# A nanobody against a bacterial SWIB domain-containing protein

The surface this nanobody covers on its target, a bacterial SWIB domain-containing protein, is largely helical, with contributions from strands and loops. It mixes hydrophobic side chains, including methionines and a tryptophan, with several positively charged lysines.

Target sequence: MIKGLTMAEEKGLKKPVKLKADLAAMLNATELPRTEITKKLWDYIKANKLQTKTENGAPENAGKFIVADATLLPIFKNTKSTSKSGKLTDLTNMKEGETINMMQMAAVVGANIEK

Starting nanobody: QVQLQESGGGLVQAGGSLRLSCAASERSVSIAFAGWYRQAPGKEREFVATIDFNGDTDYADSVKGRFTISRDNAKNTVYLQMNSLKPEDTAVYYCAANAISGGQYIAYWGQGTQVTVSS

In silico complex, binder last:
Amino acid sequence: MIKGLTMAEEKGLKKPVKLKADLAAMLNATELPRTEITKKLWDYIKANKLQTKTENGAPENAGKFIVADATLLPIFKNTKSTSKSGKLTDLTNMKEGETINMMQMAAVVGANIEK
Amino acid sequence: QVQLQESGGGLVQAGGSLRLSCAASERSVSIAFAGWYRQAPGKEREFVATIDFNGDTDYADSVKGRFTISRDNAKNTVYLQMNSLKPEDTAVYYCAANAISGGQYIAYWGQGTQVTVSS
Repeated sequence: MIKGLTMAEEKGLKKPVKLKADLAAMLNATELPRTEITKKLWDYIKANKLQTKTENGAPENAGKFIVADATLLPIFKNTKSTSKSGKLTDLTNMKEGETINMMQMAAVVGANIEK
Repeated sequence: QVQLQESGGGLVQAGGSLRLSCAASERSVSIAFAGWYRQAPGKEREFVATIDFNGDTDYADSVKGRFTISRDNAKNTVYLQMNSLKPEDTAVYYCAANAISGGQYIAYWGQGTQVTVSS
């Protein structure tokens, strides 16, 4: 029999976190659960057609990317972090119209949440 | 800790089909975005298919019409149905996800599963 999540597990996933200024302004909220942050960011990206298969304007390559518009740019530029595996994500010099790999969104969200 | 585990790879004749599965190791995981990527020998890793938070899918042009990504949120499992396989589809296939686990939002990669399509 397949069991759903316990009530405690669901509360853990929905625990609000405090947003840093740029993300808070974009989402019009001071605190949100990570699931809601992700949903609202994704909804914005889709509504504004910011997904592309081209990296930084280059012809099609092997990826799926998100274009930094004027709203996303300051949020992306807050991102400078090292994963547990040692991989650096540094978007601090990013320009409007440039792209990130979709898999970098976790680093972006993490950089825009207060500890 | 969350780990992604791929299965379903193997050797198949051209024109055949395989179904890849990618399961999260923990039940208290919320997968926000998932995808399949592949890497052939001597080539860079490339995007194959993605499924977003709303269930919307996207595909590399080289696999459109032949591959289908899907997700079962109750099982925290992502699938890739691969039909009409070609020798060019030979690669190690990686599952990747942006997921929330233990109060953290982290990108996870699987260890890869080999798909070999013989002519």

The binder reaches this surface with its framework and all three binding loops, CDR1, CDR2 and CDR3. Numbering runs sequentially along each chain and follows no antibody scheme. All structures and outcomes here are computed, and none has been tested experimentally.

## Trial 1: D52G

The D52G variant, modelled with the target, is seemingly a weaker binder than the starting design. In CDR2, Asp52 rests against target Trp42, hydrogen-bonds to it and forms a salt bridge with target Lys46. Glycine has no side chain for these jobs, which may explain the loss, although the variant cannot be placed reliably on the target.

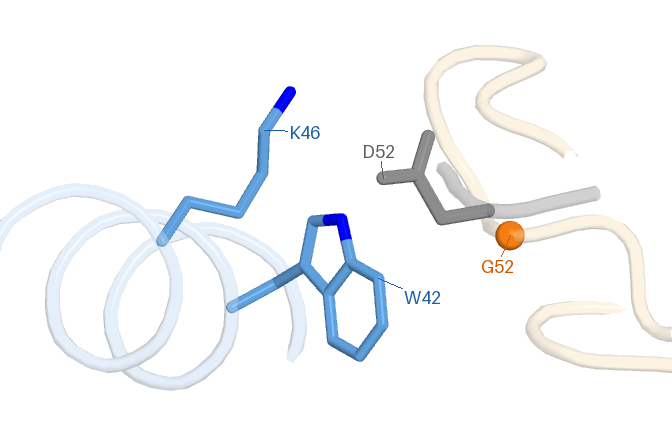
D52G beside target Trp42 and Lys46, with the old side chain gray, the new residue orange and target residues blue. The close-ups each come from a single predicted structure, whose polar contacts are dashed; the text goes by what most predictions agree on, which may be fewer bonds.

## Trial 2: S28D, G103D and I106G

The predicted outcome of S28D, G103D and I106G together is a large gain in binding. In CDR1, Ser28 lies against target Glu9, whereas Asp28 meets target Leu13. In CDR3, Asp103 keeps the backbone hydrogen bond to target Arg34 and adds a salt bridge to target Lys15, while position 106 still only grazes target Ala106.

Elsewhere, hydrogen bonds appear from binder Asn98 to the backbone of target Ala106, and from binder Tyr105 to target Thr38. No single substitution can take the credit, and all three are carried forward.

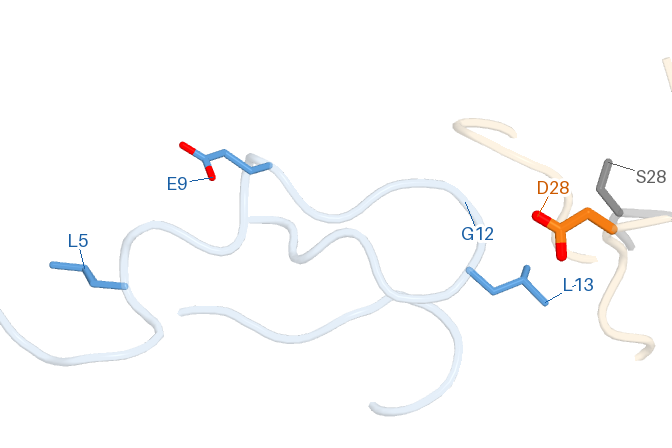
S28D with target Leu5, Glu9, Gly12 and Leu13.

## Trial 3: A107V

A107V is predicted to weaken binding greatly relative to the best design so far. Ala107 in CDR3 only brushes target Met103 and Ala106, and the valine variant has no dependable modelled placement. A branched side chain may crowd this spot or reshape the loop, but the contacts do not settle the cause.

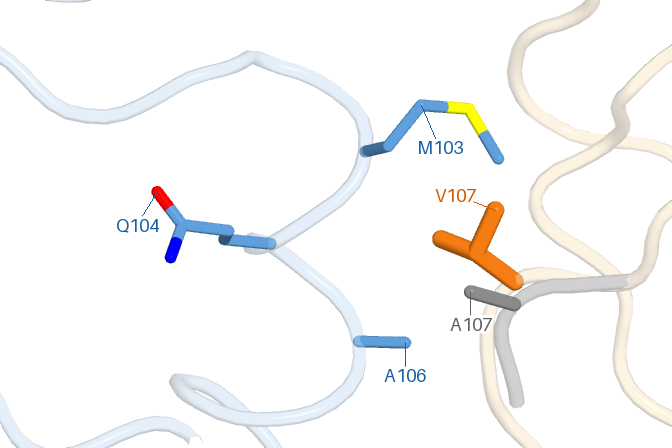
A107V overlaid on the earlier design's pose, near target Met103, Gln104 and Ala106.

## Trial 4: A96N

Modelled in the complex, the A96N variant appears to be a much weaker binder. Ala96 in CDR3 sets its methyl group against target Met103, whereas with asparagine the binding arrangement is uncertain. A larger, polar amide plausibly fits poorly beside that hydrophobic methionine.

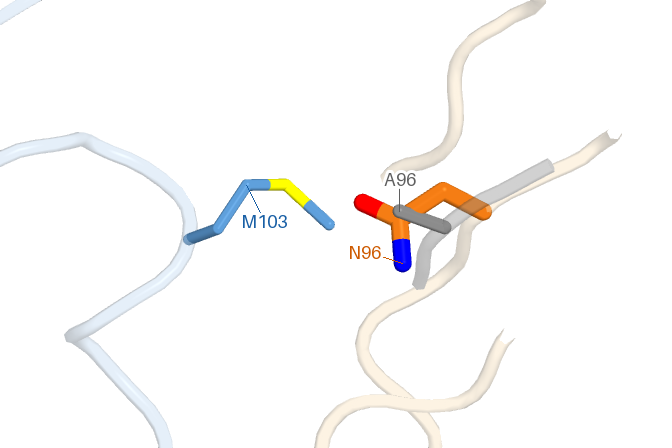
A96N beside target Met103.

## Trial 5: S30R

The computed outcome of S30R is a gain in binding. Ser30 in CDR1 contacts target Leu13, and arginine keeps that contact while also reaching target Thr35. Its long side chain probably helps by covering more surface, since no new salt bridge appears. Arg30 joins the best design so far.

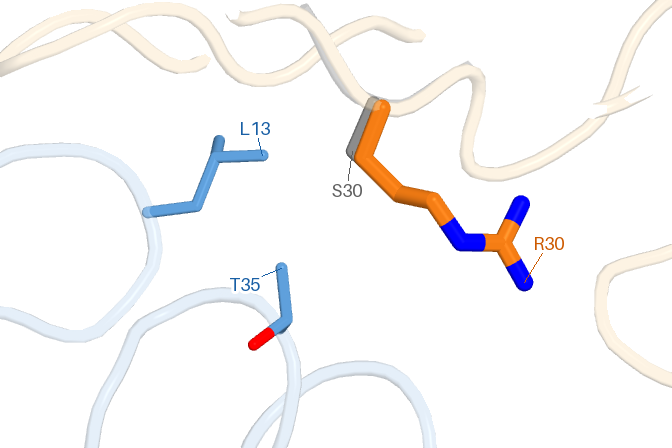
S30R with target Leu13 and Thr35.

## Trial 6: N98Q

N98Q sharply weakens predicted binding. Asn98 in CDR3 nestles against target Met103 and Ala106 and hydrogen-bonds to the backbone of both. Glutamine shifts the Met103 bond to target Met102, and binder Asp28 loses contact with target Leu13. The amide chemistry is the same, so the extra methylene probably disturbs a close geometric fit.

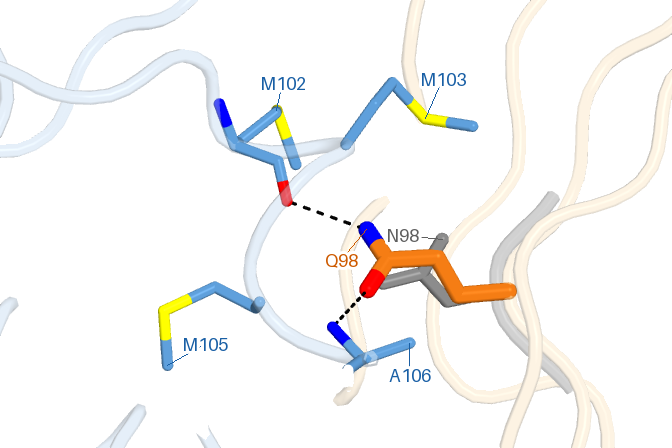
N98Q with target Met102, Met103, Met105 and Ala106.

## Trial 7: F33T

The modelled F33T variant is seemingly a far weaker binder. Phe33 in CDR1 sits among target Trp42, Met102, Met103 and Met105, of which threonine retains only Trp42 and Met102. Binder Asp52 gains a hydrogen bond to target Gln51, but binder Asp28, Ala96 and Tyr105 each lose contacts. Threonine is likely too small to fill this hydrophobic patch.

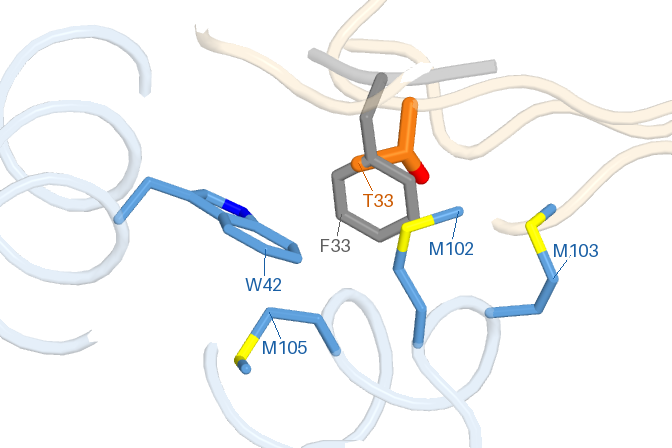
F33T with target Trp42, Met102, Met103 and Met105.

## Trial 8: D56E

The expected outcome of D56E is a loss of binding. Either acid at this CDR2 position lies against target Lys46 and forms a salt bridge with it, and binder Thr50 even gains a contact with target Lys64. The contacts do not explain the loss.

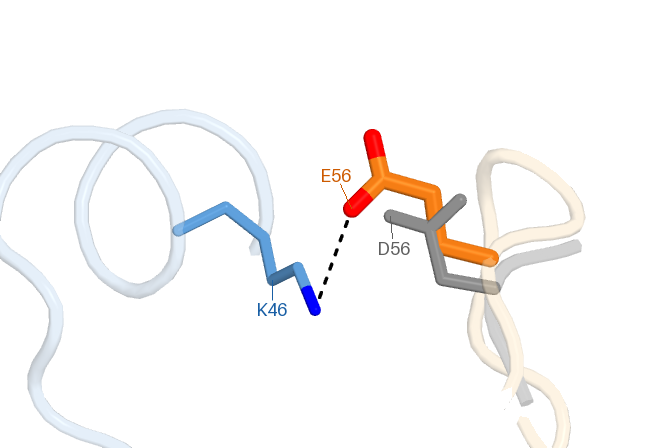
D56E beside target Lys46.

## Trial 9: D58S

D58S is computed to weaken binding substantially. Asp58 in CDR2 forms salt bridges with target Lys53 and Lys64. Serine still touches Lys64 but pairs with neither charge, and binder Tyr105 loses contact with target Arg34. These lysines appear to favor a negatively charged partner.

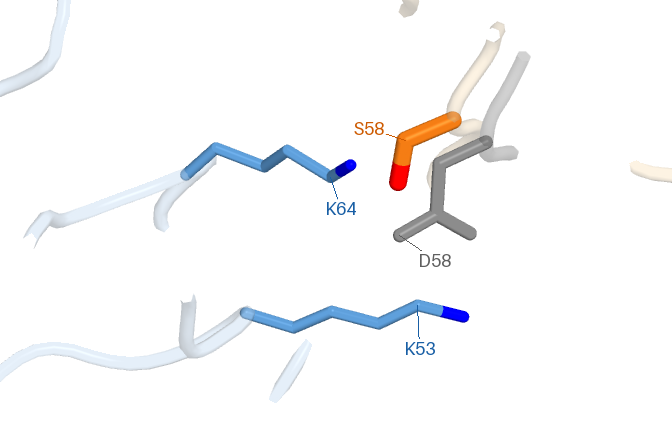
D58S with target Lys53 and Lys64.

## Trial 10: N98E, S101R and D103S

The variant combining N98E, S101R and D103S is modelled as a much weaker binder. Beforehand, binder Asn98 bonds to the target backbone, Ser101 skims target Leu13, and Asp103 engages target Lys15 and Arg34. Afterwards, no trustworthy arrangement emerges. Placing a charge against the backbone or removing a salt bridge could each hurt, but these CDR3 substitutions cannot be separated.

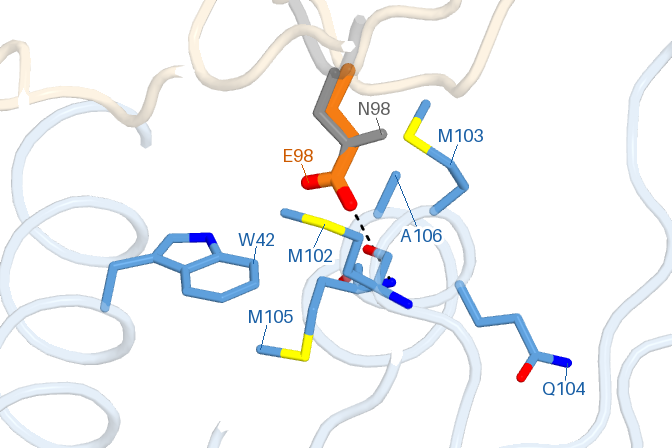
N98E with target Trp42 and the stretch from Met102 to Ala106.

## Trial 11: Y105F

The predicted outcome of Y105F is a gain in binding. This CDR3 ring stays against target Thr38, Ala106 and Val109, while giving up its hydrogen bond to Thr38 and its contact with target Arg34. Binder Phe33 now reaches target Thr38 and binder Asp58 settles against target Lys53, although binder Ala96 leaves target Met103.

The site may prefer a purely hydrophobic ring, since a hydrogen bond does not always repay the cost of stripping water from a hydroxyl. Phe105 is carried forward.

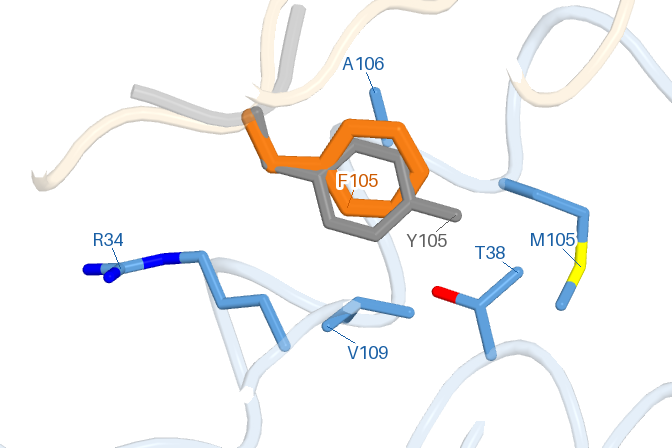
Y105F with target Arg34, Thr38, Ala106 and Val109.

## Trial 12: N98R, I100M and S101T

Together, N98R, I100M and S101T greatly weaken predicted binding. In the best design so far, Asn98 bonds to the target backbone, Ile100 leans on target Leu13, Arg34 and Thr35, and Ser101 hardly meets the target. The variant's placement is too uncertain to read contacts from. Replacing binder Asn98 is a reasonable suspect given N98Q, but the other substitutions may contribute.

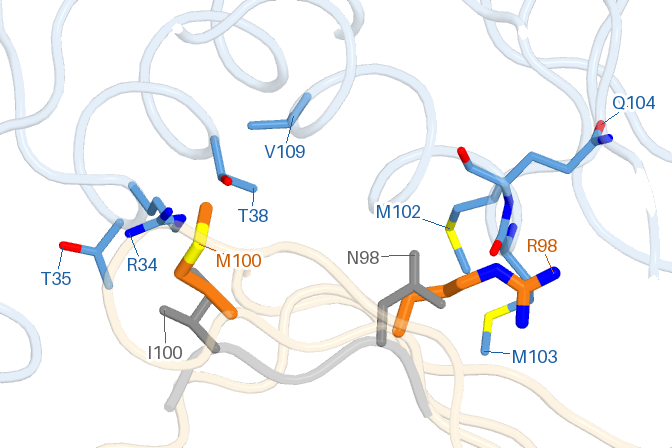
N98R and I100M overlaid on the earlier design's pose, near target Arg34, Thr35, Met102 and Met103.

## Trial 13: T50A

The T50A variant, modelled with the target, seems a far weaker binder. Thr50 in CDR2 touches target Met102, whereas alanine makes no consistent contact. Threonine probably fills space beside the methionine that a lone methyl group cannot.

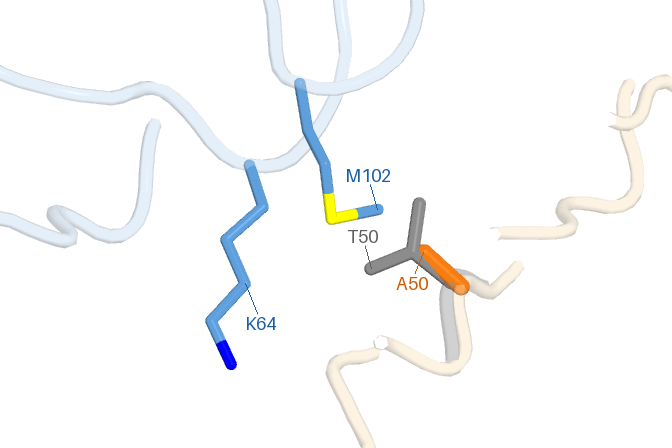
T50A with target Lys64 and Met102.

## Trial 14: G106M

The computed outcome of G106M is a large loss of binding. Gly106 in CDR3 scarcely meets target Ala106. Methionine reaches target Lys84, but binder Thr50 loses its contact with target Met102. The added bulk may shift the binder, or the loop may need glycine's flexibility.

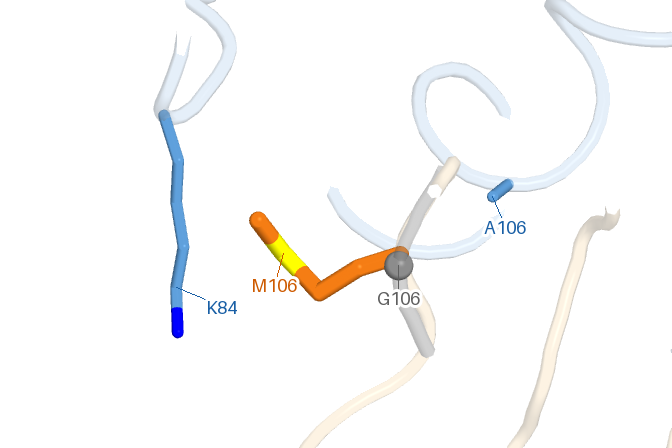
G106M with target Lys84 and Ala106.

## Trial 15: F33W, F53R and I100Y

F33W, F53R and I100Y together are predicted to weaken binding. All three positions keep their earlier contacts. Binder Trp33 adds contact with target Met103 and a hydrogen bond to the backbone of target Met102. Arg53 in CDR2 and Tyr100 in CDR3 both hydrogen-bond to target Thr38, and Arg53 also bonds to the backbone of target Thr35.

Further contacts form with target Arg34 and Lys46, yet binder Arg30 leaves target Thr35 and binder Asp52 loses its hydrogen bond to target Trp42. The bulkier set may unsettle its neighbors, though no one substitution can be blamed.

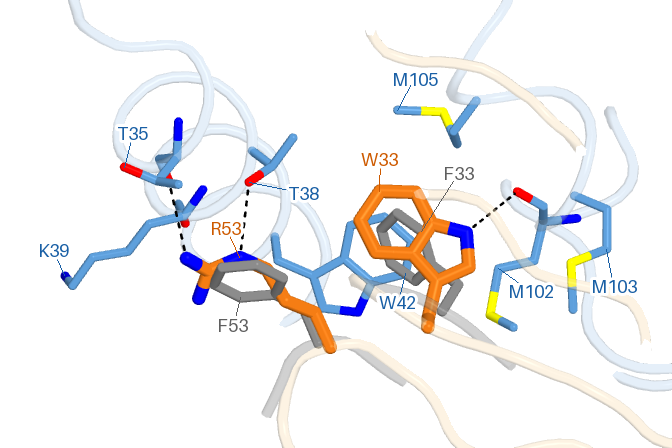
F33W and F53R with target Thr35, Thr38, Trp42, Met102 and their neighbors.

## Trial 16: D58G

As modelled, the D58G variant is seemingly a much weaker binder. Binder Asp58 lies against target Lys53 and Lys64, with a salt bridge to Lys53, while glycine merely grazes target Ala62. Framework Phe47 trades target Ala62 and Gly63 for Lys64, and binder Phe105 leaves target Thr38. As with serine, the missing charge is a likely cause.

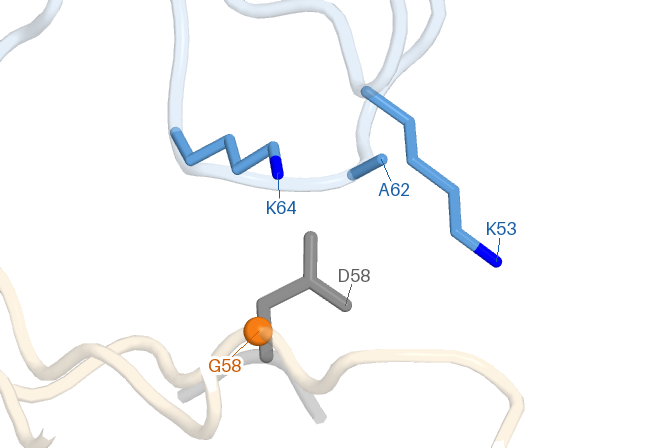
D58G with target Lys53, Ala62 and Lys64.

## Trial 17: F53D

The expected outcome of F53D is a large loss of binding. Binder Phe53 covers target Thr38, Lys39 and Trp42, whereas aspartate only skims target Thr35, Thr38 and Lys39, without forming a salt bridge. Binder Phe33 changes some partners, and binder Thr50 leaves target Met102. Despite its lysine, this patch seems to reward a broad nonpolar face.

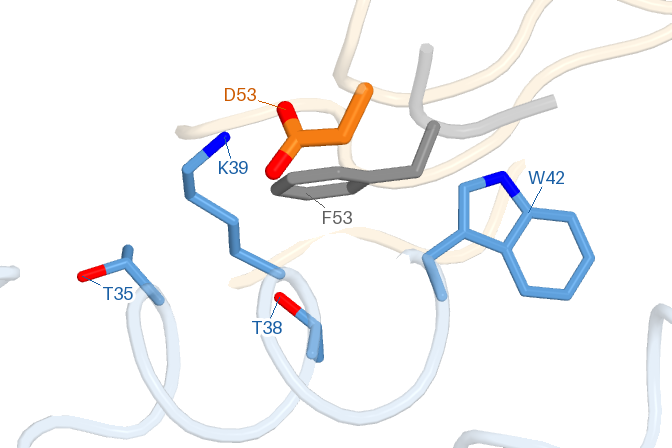
F53D with target Thr35, Thr38, Lys39 and Trp42.

## Trial 18: F53S

F53S severely weakens predicted binding. The ring's contacts dwindle to a light touch on target Lys39, and despite some new contacts elsewhere, binder Asp58 loses its salt bridge to target Lys53. Neutral serine and charged aspartate both fare badly, which points to the missing ring as the shared cause.

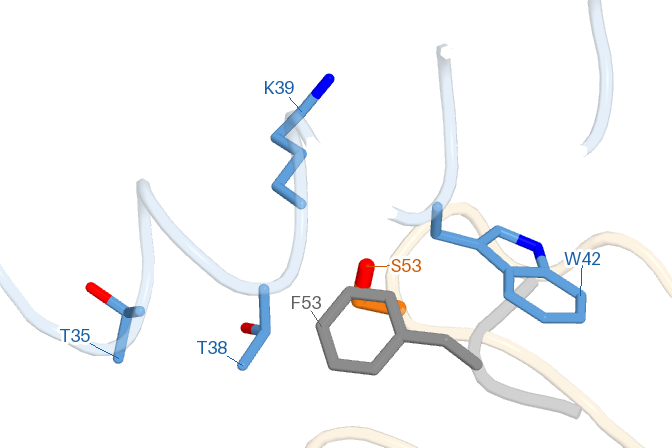
F53S with target Thr35, Thr38, Lys39 and Trp42.

## What this target wants from a binder

The best design overall carries S28D, S30R, G103D, Y105F and I106G. Its interface is confidently modelled, and it is predicted to bind far better than the starting nanobody.

Final sequence: QVQLQESGGGLVQAGGSLRLSCAASERDVRIAFAGWYRQAPGKEREFVATIDFNGDTDYADSVKGRFTISRDNAKNTVYLQMNSLKPEDTAVYYCAANAISGDQFGAYWGQGTQVTVSS

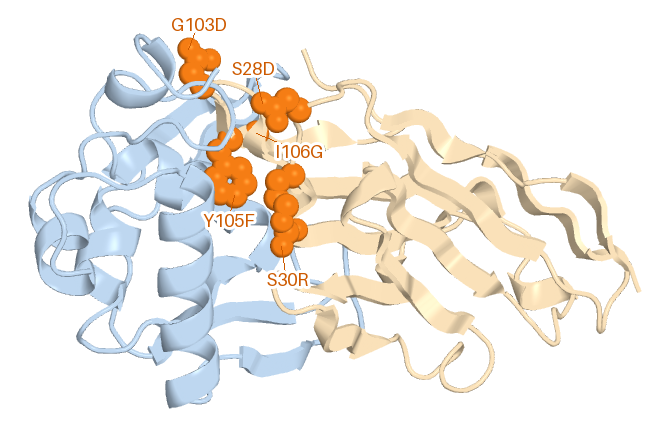
The final complex, with the target pale blue, the binder pale orange and side chains that differ from the start as orange spheres.

The predictions favor hydrophobic rings over the target's helices: binder Phe33 against target Trp42 and the nearby methionines, Phe53 against target Thr38, Lys39 and Trp42, and Phe105 against target Thr38, Ala106 and Val109. Binder Thr50 and the long Arg30 extend this packing.

They also favor aspartates in CDR2, with Asp52 and Asp56 pairing with target Lys46 and Asp58 with target Lys53. At binder position 98, the short amide of asparagine suits the target backbone. Binder Asp28, Asp103 and Gly106 are favored as a group, although the salt bridge to target Lys15 is absent from the final model.

On the binder, the predictions argue against shrinking the rings at 33 and 53, trimming Thr50, removing the charge at 52 or 58, lengthening the side chain at 56 or 98, and adding bulk at Ala96, Gly106 or Ala107.